Side-chain substitutions in a minibinder for a RelE/StbE toxin

The target is a bacterial mRNA interferase toxin of the RelE/StbE family, from a type II toxin-antitoxin system.

Target sequence: MKPKAITFDSVFEKHWHKYLKGLTGKQKEHLRERLAIFKEDAFDKRLKTHRLKGNLKEYYAFSISYSDRIVFKIIEEEVVYFVEIGDHDVCY

Starting binder sequence: SEELKKAIEELKKAFTELLKEGLKLIKDKKAKKKARKEAKKAIKSGSIKKLFKAGRNIAKALKGKDKDEFIRKLGILIEIQLILDIASN

Backbone model:
Amino acid sequence: MKPKAITFDSVFEKHWHKYLKGLTGKQKEHLRERLAIFKEDAFDKRLKTHRLKGNLKEYYAFSISYSDRIVFKIIEEEVVYFVEIGDHDVCY
Amino acid sequence: SEELKKAIEELKKAFTELLKEGLKLIKDKKAKKKARKEAKKAIKSGSIKKLFKAGRNIAKALKGKDKDEFIRKLGILIEIQLILDIASN
């Protein structure tokens, strides 16, 4: 699925900027590459995109590094809504 | 850098133009007046965060194909913002 649009609220925006501050230059380049892949196909196998379980079953996550992911949901007309970014404990 | 600063200003200009376009398409007079006030504040502020918020408010006031097209255009600007955020660090 190629997202028609990506959006988010101020909570994700704050977490996004905080997350970026903790990255090295190489990590930022990797993140850019992961976003480029996602923009072309949210379910590209390289992203390991998967549906979350239990109370979070409306959400998906894709890998942006070994330990970190972005959590998102899909709303009407294939619009992607980013919800969270971070490691397992942050995103649960 | 000067290239990054220029890209950010172009993004602000693109947001401003999209907000003005979306305002013209709102049919409900009360919703249009409210959305215009929010958009004017955002444009005056020069804040991409406020421009995006104003864009979401306009999208809520639109219907049908106008809403779909506006959301699509808004999404393109948000993607550019994410890329510029990465480059600015």

Every structure and binding outcome here is a computed prediction, with no experimental measurement behind it.

Will the target be bound less tightly after the binder substitution I78Q? No, more tightly, according to the prediction. The starting binder cannot be placed reliably on the target, whereas Q78, on binder helix 4, lies against target strand residues T7 and F8 and hydrogen bonds to T7 and the F8 backbone. Its amide probably satisfies polar groups that isoleucine cannot. This design becomes the template, the best so far, on which substitutions are made and judged.

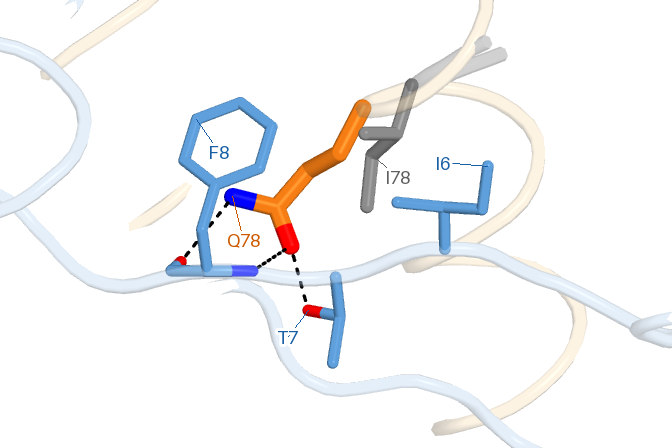
I78Q, with the old side chain in gray, the new one in orange, and target residues I6, T7 and F8 in blue. In every panel, a dashed line is a polar contact in that particular model; the text counts only contacts that most of the models share.

What is the expected effect of E79A on binding? Essentially none, so the template stays. Binder E79 rests on target I6 and forms a salt bridge with target K39. Alanine keeps only the I6 contact, but a new backbone hydrogen bond between binder G75 and target I6 may offset the loss.

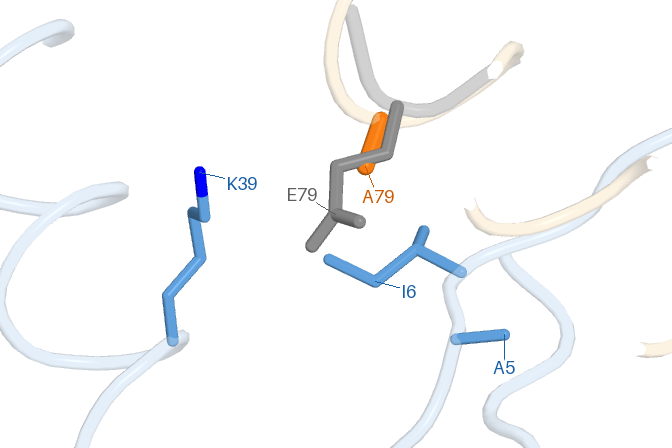
E79A with target A5, I6 and K39.

Is the Q78W variant a weaker or stronger partner for the target? Far weaker, the prediction suggests. Glutamine's hydrogen bonds to target T7 and F8 give way to an uncertain placement of the whole binder. Tryptophan may be too bulky to lie against this strand.

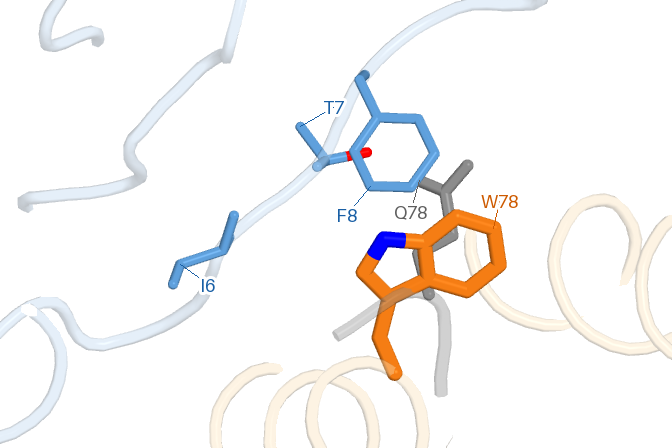
Q78W with target I6, T7 and F8.

Will E79L loosen the binder's hold? Yes, predicted binding is weaker. Leucine cannot replace the salt bridge to target K39, and no dependable complex emerges. Since alanine is tolerated here, leucine's greasy bulk is a likelier culprit than the lost charge alone.

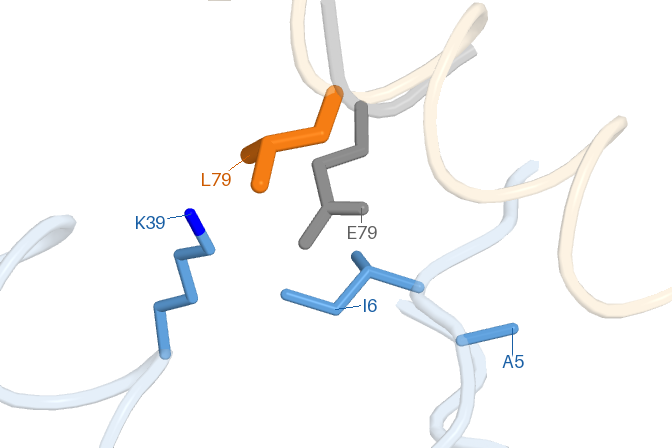
E79L beside target A5, I6 and K39.

How is L82F expected to affect binding? It should diminish it sharply. Binder L82, on helix 4, nestles among the target's aromatic F8, W16 and F82. With phenylalanine the binder finds no convincing position, perhaps because a rigid ring does not fit that hollow.

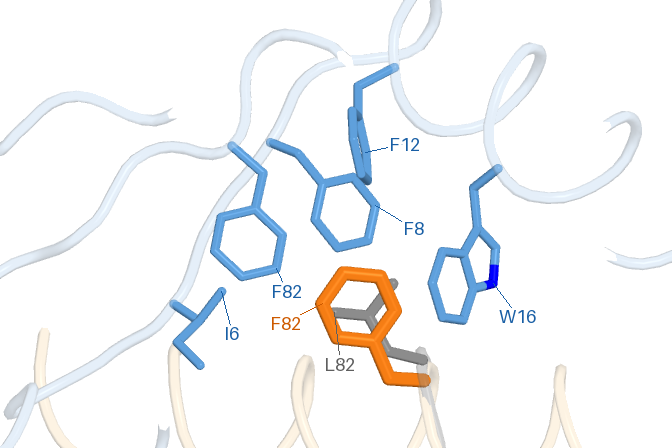
Binder substitution L82F among target F8, F12, W16 and F82.

Does E79I make a weaker or stronger partner? A weaker one, as modelled. Where glutamate touches target I6 and pairs with target K39, isoleucine leaves the binding arrangement unresolved. As with leucine, a branched hydrocarbon seems ill suited to this partly polar spot.

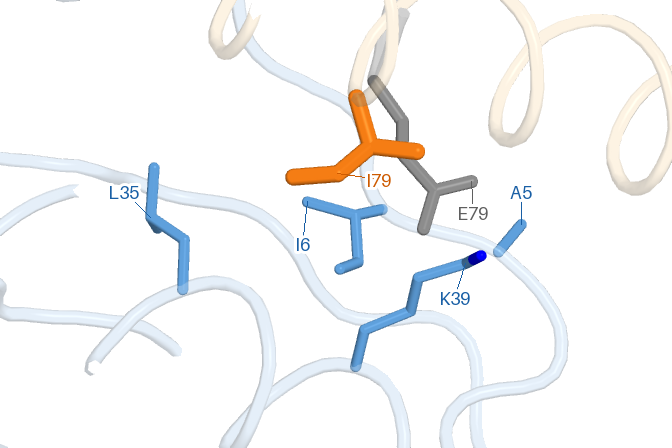
E79I with target A5, I6, L35 and K39.

Will the target be held less tightly after Q81H? Yes, less tightly in the prediction. Binder Q81, on helix 4, hydrogen bonds to target E13, while the histidine design has no trustworthy placement. The ring may be unable to reproduce the reach and angle of a flexible amide.

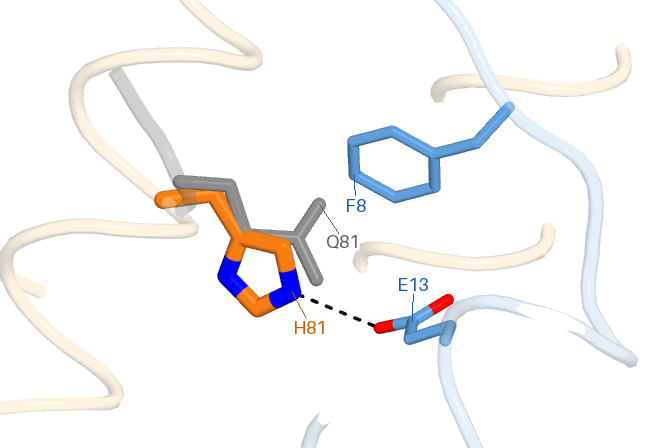
Q81H with target F8 and E13.

What should L82M do to binding? It is expected to change little, and the template keeps leucine. Methionine preserves the contacts with target F8, W16 and F82 and also reaches target L35, while binder E79 gains contact with target A5 and a hydrogen bond to the target I6 backbone. A flexible chain apparently adapts where a ring cannot, though the extra contacts bring no clear advantage.

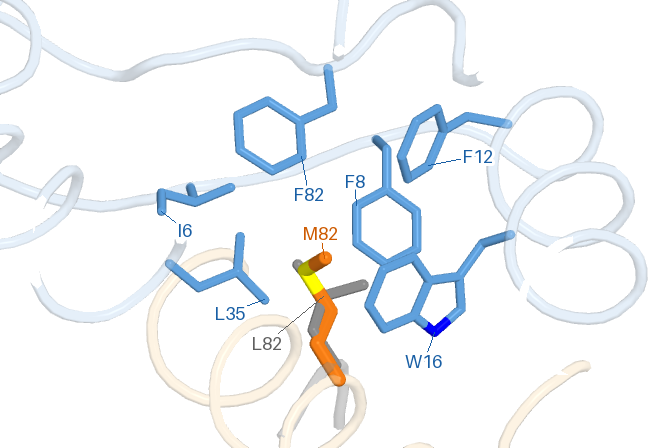
L82M among target F8, W16, L35 and F82.

Is the D68K variant a weaker or stronger partner? Stronger, it appears from the prediction. Binder D68, on helix 4, sits near target E76, placing two negative charges together. Lysine turns that likely repulsion into a salt bridge, and the backbone of binder N89 also gains a hydrogen bond to target K28. K68 joins the template.

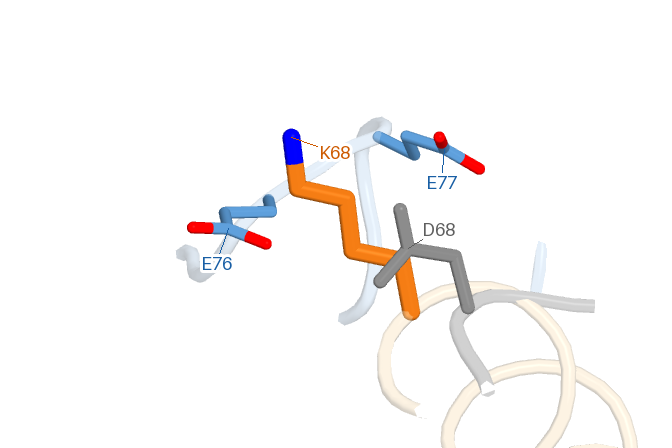
D68K with target E76 and E77.

Will binding be looser after Q78E? Yes, it is predicted to be far looser, and the binder no longer settles reliably on the target. Glutamine hydrogen bonds to target T7 and the F8 backbone. Glutamate has a similar shape but cannot donate a hydrogen bond, and its charge may be poorly accommodated in this template.

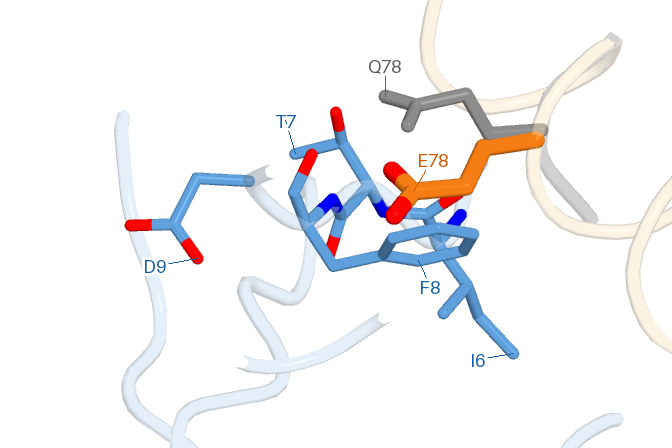
Q78E laid onto the template's pose, with target I6, T7, F8 and D9.

What effect is expected from R72L? Enhanced binding, so L72 enters the template. This helix 4 position trades arginine's contact with target V79 for leucine's with target K4. Binder E79 and L82 gain contacts with target I6, a hydrogen bond to target W16 passes from binder D85 to the L82 backbone, and binder F52 leaves target D9. The benefit may come from the helix reseating itself.

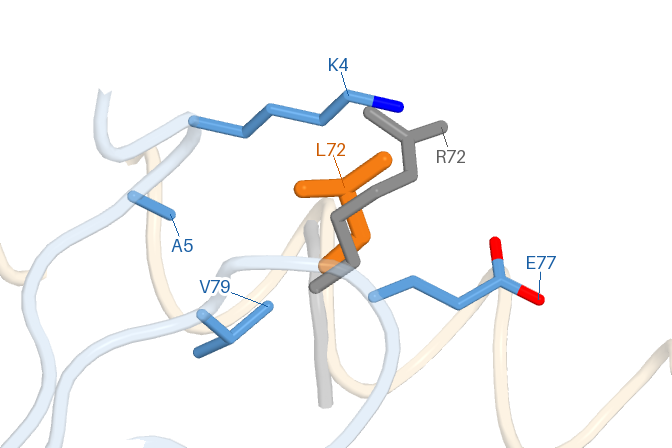
R72L with target K4, A5, E77 and V79.

Do F52S, I76L and Q78E together make a weaker or stronger partner? Stronger, as computed, and all three are carried forward. On binder helix 3, S52 only grazes target F8, where phenylalanine leaned on it. On helix 4, L76 settles against target A5, which isoleucine hardly reached, and E78 keeps the hydrogen bond to target T7 but loses the one to the F8 backbone.

Elsewhere, binder K49 now meets target E13, and binder R56 gains a hydrogen bond to target S10 and a salt bridge with E13. Perhaps the small serine lets helix 3 approach, but no single substitution can take the credit. Q78E alone was very harmful in an earlier template, so its effect seems to depend on its surroundings.

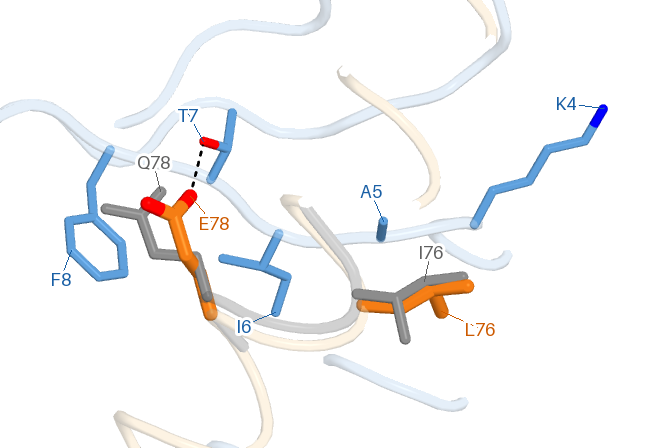
Q78E and I76L with target K4, A5, I6, T7 and F8.

Will the target be bound less tightly after K49V? No, the prediction is tighter binding, and the template takes V49. Both side chains lie against target E13 from binder helix 3, so the contacts do not explain the gain.

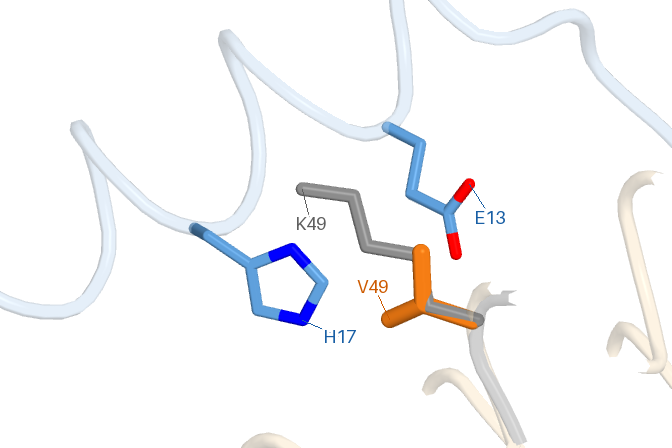
K49V with target E13 and H17.

How should I86W affect binding? It is expected to diminish it greatly. Binder I86, on helix 4, fits among target W16, K28, L31 and R32, whereas the tryptophan design yields no credible complex. The site is probably too tight for a double ring.

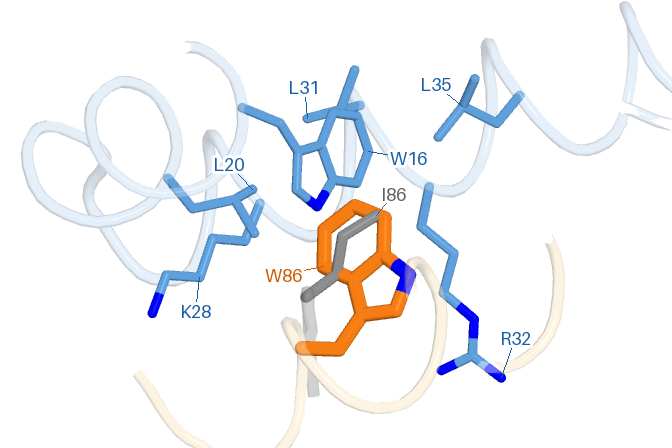
I86W among target W16, L20, K28, L31, R32 and L35.

On the current template, is E79L a weaker or stronger partner? Far weaker, by prediction. Leucine still touches target I6 and K39, but loses the hydrogen bond to the I6 backbone and the salt bridge. Binder L76 and I83 also part from target A5 and L35, respectively, suggesting that the disturbance spreads along the helix.

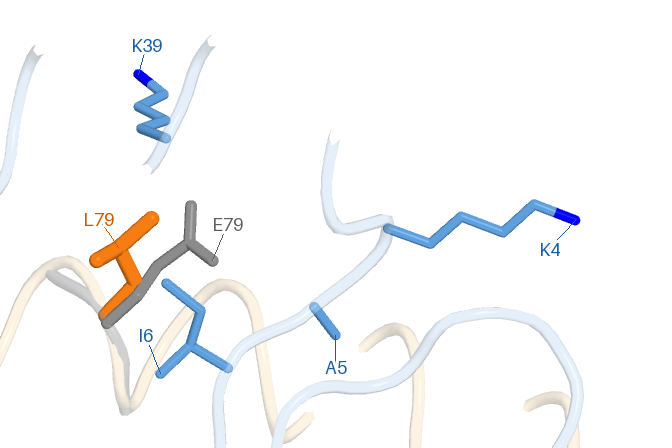
E79L with target K4, A5, I6 and K39.

Will D85I loosen the complex? Yes, modelled binding is weaker. Binder D85, on helix 4, hydrogen bonds to target W16 and H17, and isoleucine touches both without those bonds. Binder I85 and I86 now reach target L20, and the binder L82 backbone bonds to target W16, but this apparently does not repay the loss.

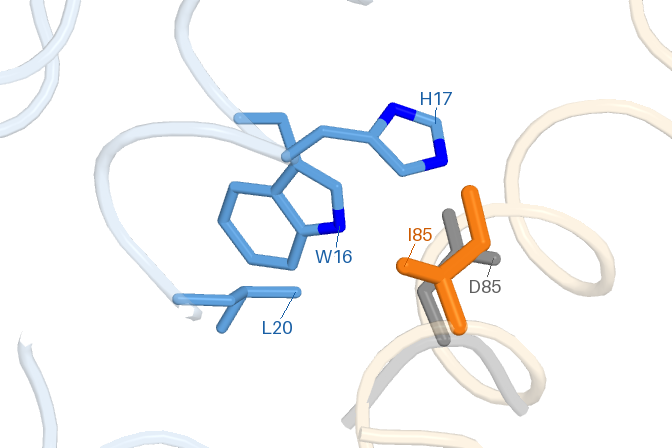
D85I with target W16, H17 and L20.

What is the expected effect of L82M on the current template? Diminished binding. Methionine adds target F12 to leucine's contacts with target F8, W16 and F82, but binder I83 loses target L35. A previously neutral substitution may now cost its neighbor a good fit.

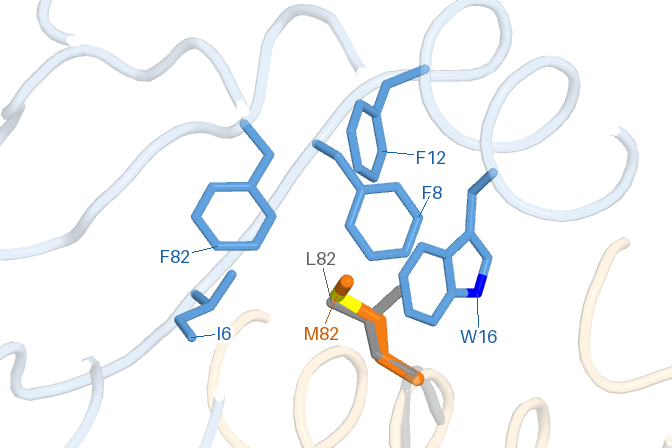
L82M with target I6, F8, F12, W16 and F82.

Is the K68Q variant a weaker or stronger partner? Apparently neither in the prediction, so K68 stays. The salt bridge with target E76 becomes a hydrogen bond, suggesting that D68K helped mainly by removing repulsion.

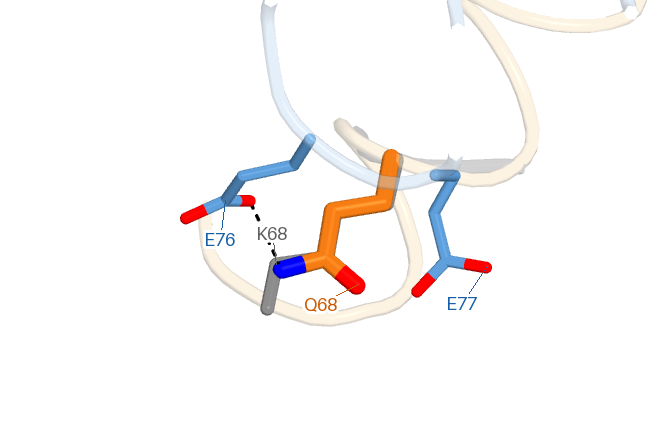
K68Q with target E76 and E77.

The best design overall carries K49V, F52S, D68K, R72L, I76L and I78E relative to the start. It is predicted to bind far better, and its interface is modelled with confidence.

Final binder sequence: SEELKKAIEELKKAFTELLKEGLKLIKDKKAKKKARKEAKKAIKSGSIVKLSKAGRNIAKALKGKDKKEFILKLGLLEEIQLILDIASN

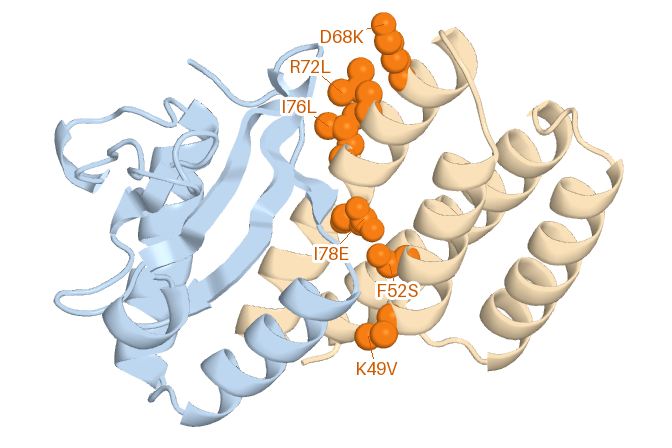
The final complex, with the target in pale blue, the binder in pale orange, and side chains that differ from the start as orange spheres.

The predictions favor an interface carried by binder helix 4, with medium-sized hydrophobic side chains at its core: L82 against target F8, W16 and F82, I83 against target L35, and I86 against target W16, K28, L31 and R32. Binder L72 and L76 extend that packing to target K4 and A5. From helix 3, binder V49 touches target E13, and R56 bonds to target F8, S10 and E13.

Around the core, they favor polar side chains with partners: binder E79 with target K39 (though alanine is tolerated in an earlier template), Q81 with target E13, D85 with target W16 and H17, and lysine or glutamine at 68 with target E76. Binder position 78 does best hydrogen bonding to target T7, as glutamine or, only in suitable surroundings, glutamate. In the binder, the predictions argue against aromatic rings at 78, 81, 82 and 86, branched hydrocarbons at 78, 79 and 85, and a negative charge at 68.